# Single-residue changes in a minibinder against a Desulfovibrio FliL family protein

The target is a flagellar basal body-associated FliL family protein from Desulfovibrio.

Target sequence: GAAQQSPPAGARIERQSDLPRSSGMVLPLPPVTVNLSDPGGRRYLKLGMEVEVNADVSAELKAHSARIRDAVIMLLAGKSYGDISTPDGKVLLKAEIAARLNQILGAQRVVRVYLTDFVVE

Starting binder: DEERRIRDELEDLVDLIYTQVIDKFEDEKKKKELVRLFRKLIKAILRGEKYEEIDALLEKIAKMIEEVQ

Co-folded model of the target and the binder:
Amino acid sequence: GAAQQSPPAGARIERQSDLPRSSGMVLPLPPVTVNLSDPGGRRYLKLGMEVEVNADVSAELKAHSARIRDAVIMLLAGKSYGDISTPDGKVLLKAEIAARLNQILGAQRVVRVYLTDFVVE
Amino acid sequence: DEERRIRDELEDLVDLIYTQVIDKFEDEKKKKELVRLFRKLIKAILRGEKYEEIDALLEKIAKMIEEVQ
């Protein structure tokens, strides 16, 4: 089965999806370091992120940096390494982060989260 | 490249469903269960599972959404 009728279909004939959606400014977020809940010891995740946005919210992201950091830490606190180390776990994590950022911003500004650094020590 | 395009399209779909449907649930227990099913769906799609399995997961997710009203 081809891609299974999954959904969104790439409208291959309309490769315009490569074009700019992009109003598509990408902004860095400050990195976050969190303790993972591993039974065998203390492991840390160093998470680097960038966000693709549909408007220049760089001032707002900076103004809310503590709330953003707290939201990401709280989100990860409910997860094990096994929850986030797999491709499906990362896809879900990116969606969860985007949702929290948009809640903090009060509008749908973040269109994609990129995990630019994912290091476990 | 086809795999990367499928991944990108899946991520767009997941972002949409999560933000427009799942994240709006206020019942944390139902939200957790829905997220769990949603993660199974994501995994099935990434693995290229049979359409029957994907359809069954979609049906379960749709039913839980209806139960929350």

All structures and binding outcomes described here are computational predictions, not measurements.

## I42L

The first mutant, I42L, gives a predicted loss against its parent, the starting design. Ile42, in the binder's second helix, rests against target Asp88 and Val91. Leucine is similarly hydrophobic but branches farther from the backbone, so side-chain shape may matter here. The mutant cannot be placed reliably on the target, and isoleucine stays.

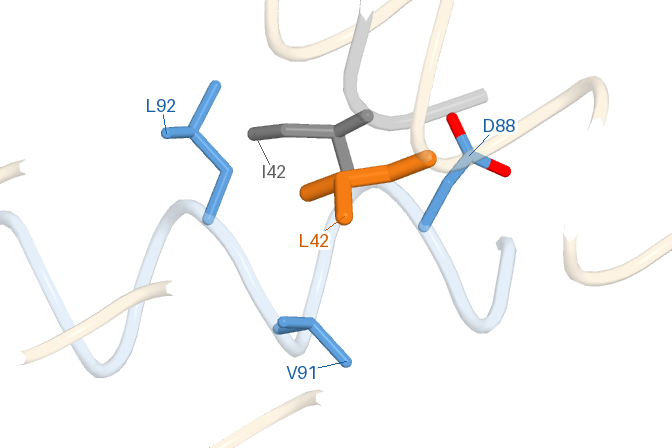
I42L beside target Asp88, Val91 and Leu92, with the old side chain in gray, the new one in orange and target residues in blue. The close-ups each come from a single predicted structure, whose polar contacts are dashed; some don't hold up in repeat predictions, and the text doesn't count them.

## E11D

E11D causes a large predicted loss. In the parent's first helix, Glu11 lies against target Val91, Lys94 and Arg112 and forms salt bridges with the latter two. Aspartate keeps the charge but is one methylene shorter. It may fall short of these partners, although the mutant's binding mode is too uncertain to confirm this.

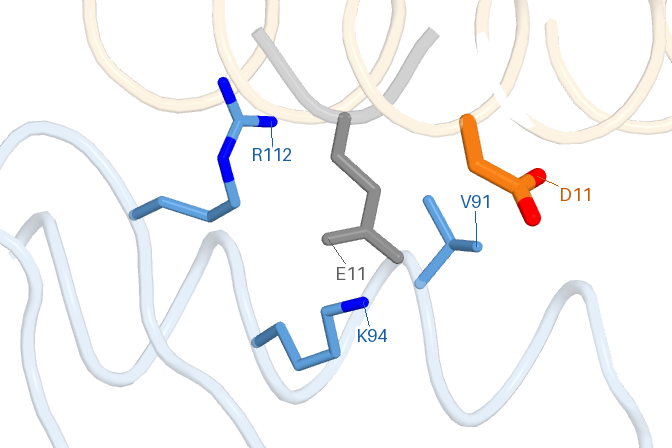
E11D with target Val91, Lys94 and Arg112.

## V35R

A large predicted loss follows V35R. Binder Val35, in the second helix, only grazes target Leu92 and Glu96. Arginine could in principle pair with that glutamate, but no dependable complex emerges. A long, charged side chain may be hard to accommodate next to the target's leucine.

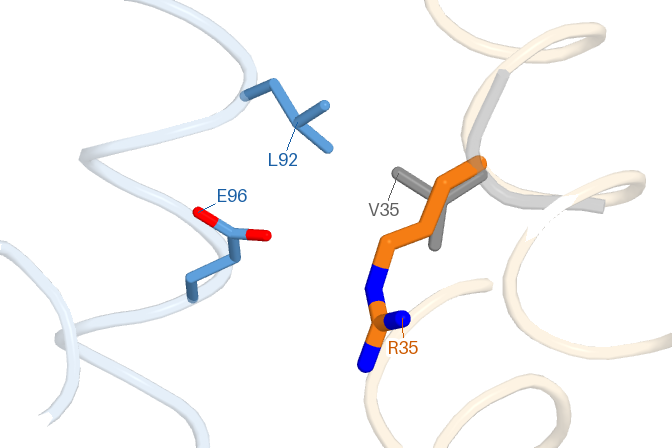
V35R with target Leu92 and Glu96.

## L46R

The L46R mutant shows a large predicted loss. Leu46 of the binder's second helix sits against target Pro87 and Asp88, whereas the arginine version has no well-defined placement. The nearby acid does not guarantee that a positive residue will fit, and nonpolar contact with the proline probably counts for more.

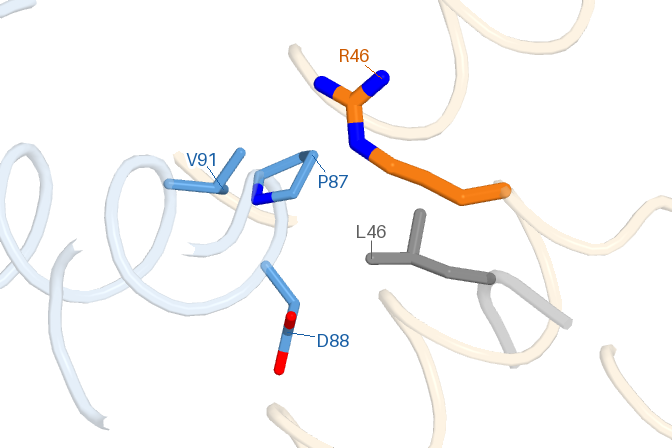
L46R with target Pro87, Asp88 and Val91.

## D12W

For D12W, the result is a predicted loss. Binder Asp12, in the first helix, forms a salt bridge with target Arg112. Tryptophan can stack against arginine, but the model offers no trustworthy arrangement in which it does so. The missing charge, the added bulk or both could be responsible.

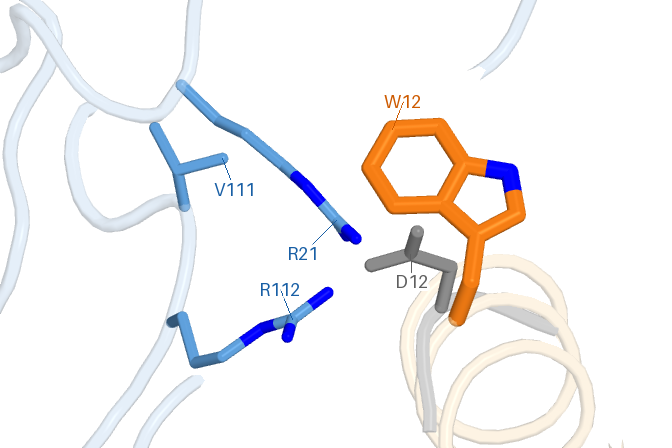
D12W with target Arg21, Val111 and Arg112.

## R39K

R39K leads to a predicted loss. From the binder's second helix, Arg39 forms salt bridges with target Asp83 and Asp88, hydrogen-bonds to Thr86 and the Asp83 backbone, and lies against Asp83 and Leu92. Lysine retains the charge, but its single amino group probably cannot serve as many partners as arginine's broad guanidinium group. The mutant's own contacts remain unresolved.

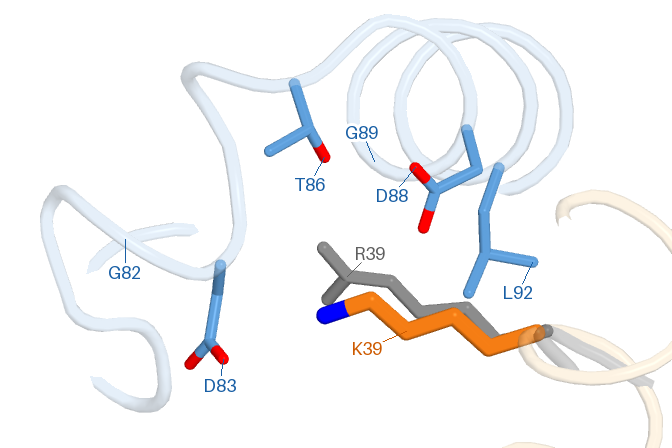
R39K laid onto the parent's pose, with target Gly82, Asp83, Thr86, Asp88, Gly89 and Leu92.

## D23N

D23N leaves predicted binding about the same and is not adopted. Asp23, in the binder's first helix, has a salt bridge to target Arg100 and a hydrogen bond to Gln103. The neutral asparagine makes neither and merely brushes target Ala99 and Gln103. Binder Ile42 meanwhile gains contact with target Leu92, which may offset the missing polar interactions.

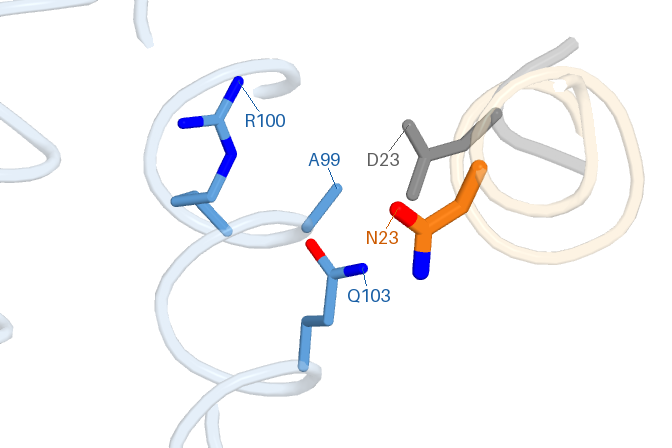
D23N with target Ala99, Arg100 and Gln103.

## L13G

With L13G, the predicted loss is large. Binder Leu13 has no consistent contact with the target, and the mutant lacks a credible bound structure, so contacts do not explain the result. Glycine removes a hydrophobic side chain and favors helices poorly, which could destabilize the first helix and the binding residues it carries.

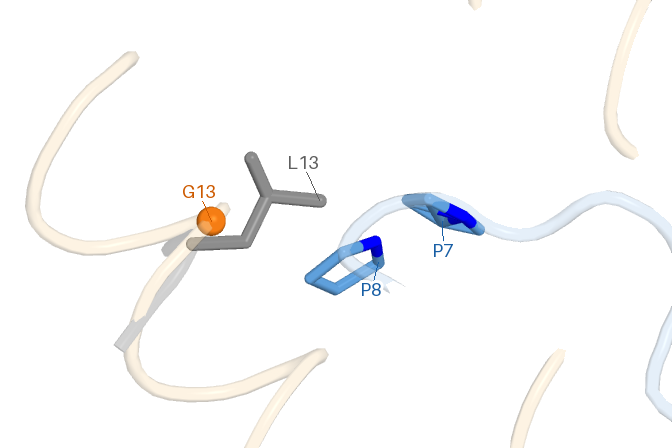
L13G laid onto the parent's pose, with target Pro7 and Pro8.

## R5W

The R5W mutant is predicted to be essentially neutral, and the parent is retained. Neither arginine nor tryptophan at this position, early in the binder's first helix, engages the target steadily. Tolerance of so different a side chain suggests that the site contributes little to the interface.

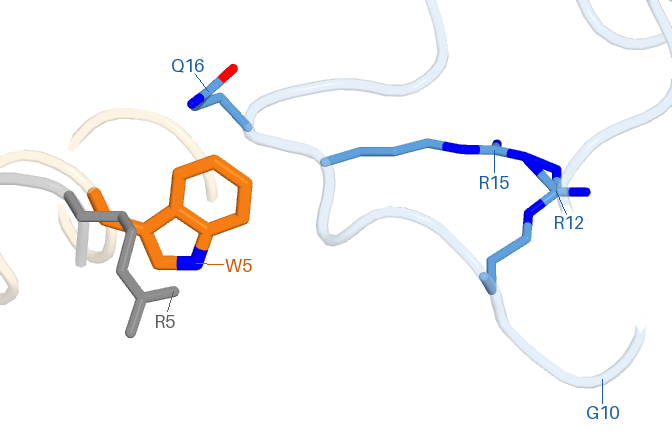
R5W with target Gly10, Arg12, Arg15 and Gln16.

## F38N

F38N brings a large predicted loss. Phe38, in the binder's second helix, makes only glancing contact with target Leu92, yet the asparagine mutant cannot be positioned with confidence. That contact alone seems too slight to explain the outcome. The aromatic ring may also support packing between the binder's helices, a role that a small polar amide would fill poorly.

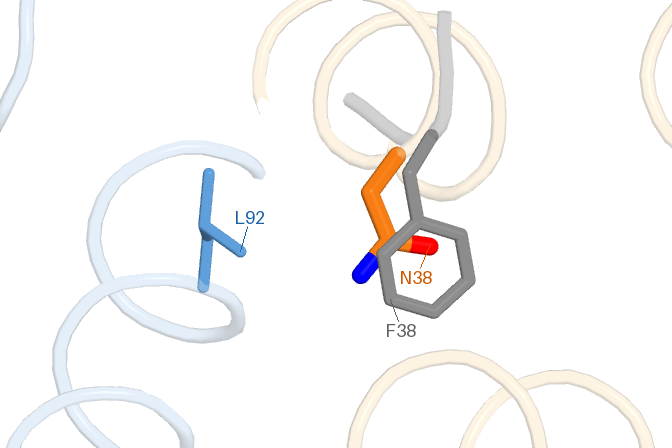
F38N laid onto the parent's pose, with target Leu92.

## L46A

Shortening the side chain with L46A produces a large predicted loss. Alanine suits a helix but probably cannot reach target Pro87 and Asp88 as binder Leu46 does, and the modelled complex becomes unreliable. Together with L46R, this points to a need for both size and nonpolar character at this position.

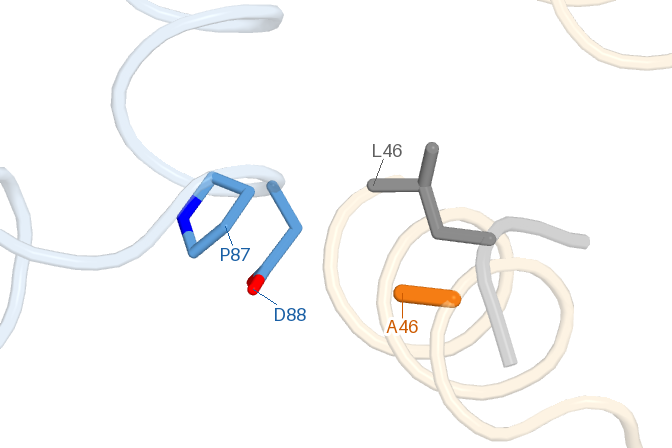
L46A laid onto the parent's pose, with target Pro87 and Asp88.

## I45L

I45L yields a predicted gain and becomes the new parent. Neither residue at this second-helix position makes a lasting contact with the target. However, binder Phe38 and Ile42 now both settle against target Leu92. The benefit therefore appears indirect: leucine may adjust the binder's internal packing so that nearby side chains meet the target more closely.

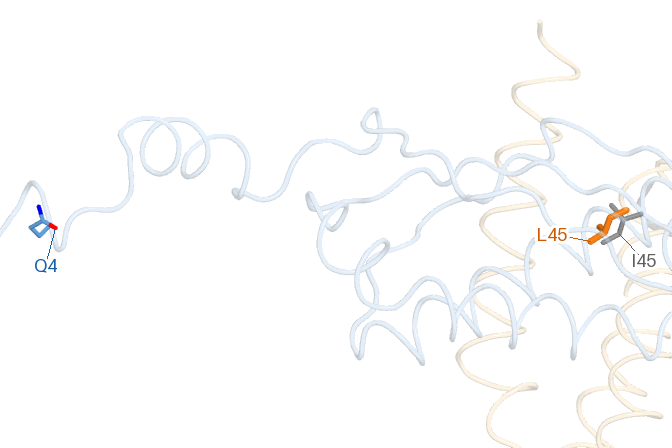
I45L with target Gln4.

## T19I

Against the new parent, T19I shows a large predicted loss. Thr19, in the binder's first helix, only lightly touches target Ala99 and Gln108. Isoleucine replaces its hydroxyl with a larger nonpolar group, which may fit poorly at this partly polar edge. With no settled structure for the mutant complex, the contacts leave the size of the loss unexplained.

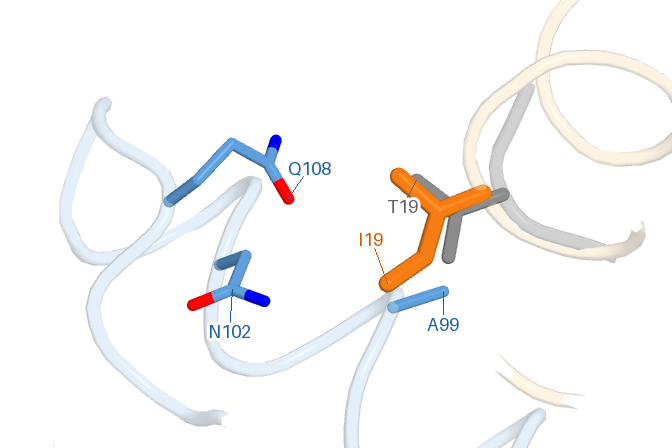
T19I with target Ala99, Asn102 and Gln108.

## D23N revisited

Made in the parent carrying Leu45, D23N gives a predicted loss. The binder again trades its salt bridge to target Arg100 and hydrogen bond to Gln103 for faint contact with Ala99 and Gln103. Binder Lys31 is no longer close to the like-charged target Arg100, but binder Phe38 also loses its packing against target Leu92. The Ile42 contact that may have compensated earlier is already present in this parent, which could explain why the same change now has a cost.

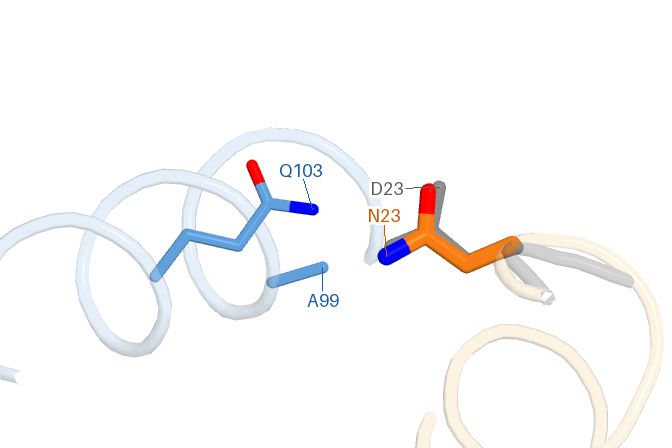
D23N with target Ala99 and Gln103, the parent laid onto the mutant's pose.

## Y18F

Y18F results in a large predicted loss. Tyr18, in the binder's first helix, lies across target Leu92, Ala95, Glu96 and Ala99. Phenylalanine lacks only the hydroxyl, yet the mutant finds no convincing position on the target. A polar ring tip may suit the surface around target Glu96, although no specific hydrogen bond is identified.

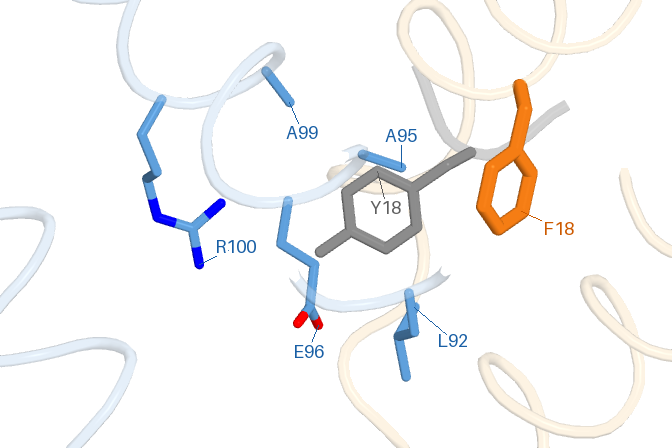
Y18F with target Leu92, Ala95, Glu96, Ala99 and Arg100.

## D15Q

A predicted gain accompanies D15Q, which is carried forward with I45L. Asp15, in the binder's first helix, contacts only target Ala95. Glutamine keeps that contact, extends to target Ala98 and hydrogen-bonds to the backbone of Val110 and Val111. Its greater reach likely helps, as does an amide that can donate hydrogen bonds where a carboxylate can only accept them.

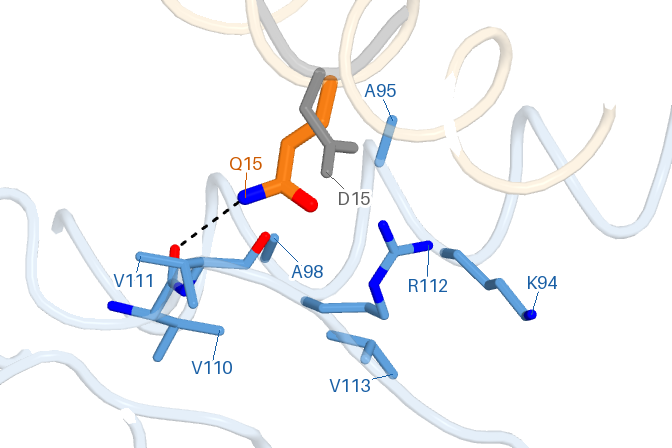
D15Q with target Lys94, Ala95, Ala98, Val110, Val111, Arg112 and Val113.

## Y18F revisited

In the parent carrying Gln15 and Leu45, Y18F again causes a large predicted loss. This time the mutant's contacts can be read: Phe18 still meets target Leu92 and Glu96 but loses Ala95 and Ala99. Binder Val14 also loses its packing against target Val91, and binder Asp23 its salt bridge to target Arg100. The tyrosine hydroxyl may thus help to seat the ring and, with it, the first helix.

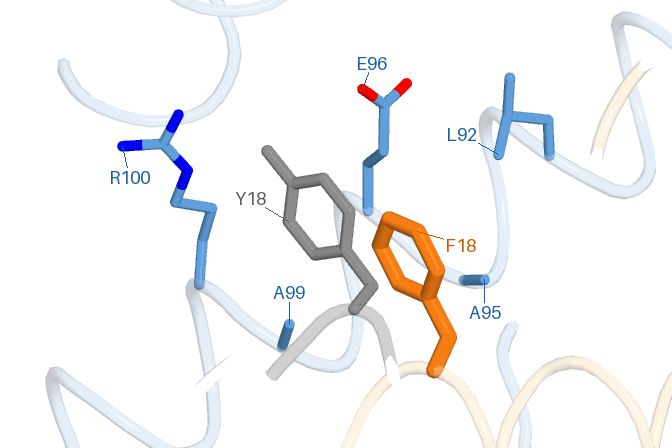
Y18F with target Leu92, Ala95, Glu96, Ala99 and Arg100.

## I54K

The I54K mutant gives a predicted gain and is kept. Position 54 lies in the binder's third helix, where neither side chain has a steady target partner. The only contact difference is that binder Glu11 stops packing against target Lys94, though their salt bridge remains, and this does not explain the gain. Lysine may suit the binder's own surface or fold better.

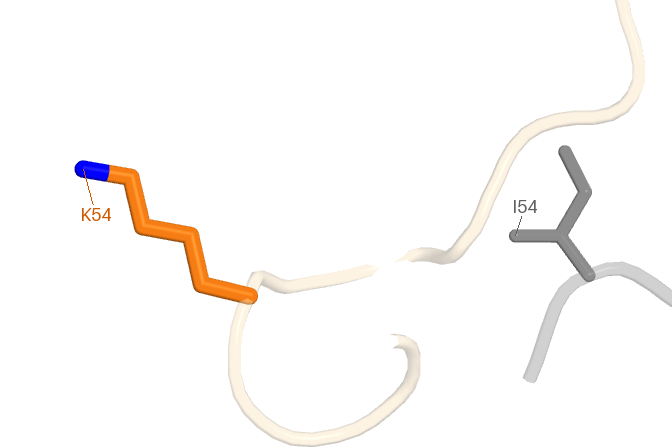
I54K with the parent laid onto the mutant's pose and no target residue near enough to draw.

## The resulting design

The best design combines D15Q, I45L and I54K. It shows a large predicted gain over the starting binder, and its interface is modelled with confidence.

Final binder: DEERRIRDELEDLVQLIYTQVIDKFEDEKKKKELVRLFRKLIKALLRGEKYEEKDALLEKIAKMIEEVQ

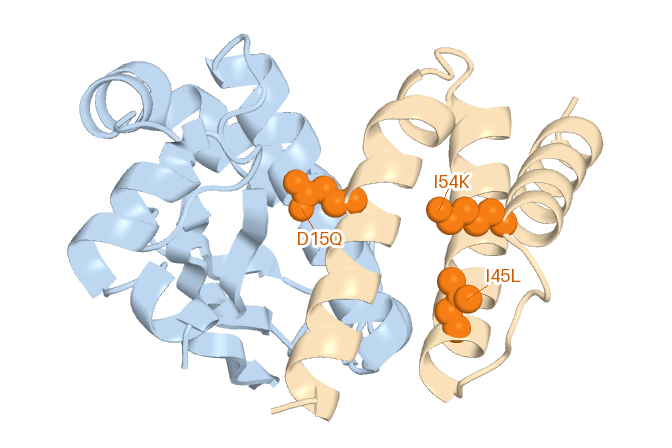
The final complex, with the target in pale blue, the binder in pale orange and the side chains that differ from the start as orange spheres.

## What the predictions favor

The predictions favor a pair of binder helices covering the target helix that runs from Pro87 to Gln103. At the center, nonpolar binder residues Val14, Val35, Phe38 and Ile42 cover target Val91 and Leu92, while binder Leu46 meets target Pro87 and Asp88. Isoleucine is preferred to leucine at binder position 42, and tyrosine strongly to phenylalanine at 18. At 15, glutamine is favored over aspartate and reaches the target backbone at Val110.

Charged side chains surround this center. Binder Arg39 pairs with target Asp83 and Asp88. Among the binder's acids in the final model, Glu11 pairs with target Lys94, Asp8 and Asp12 with target Arg112, and Asp23 with target Arg100. Length and geometry appear to matter as well as charge, since both E11D and R39K bring predicted losses.

The predictions argue against arginine at binder positions 35 and 46, alanine at 46, asparagine at 38, tryptophan at 12 and isoleucine at 19. Asparagine at 23 is neutral at best. Binder residues without steady target contacts also count, possibly through the fold: glycine at 13 is strongly disfavored, whereas leucine at 45 and lysine at 54 each give a predicted gain.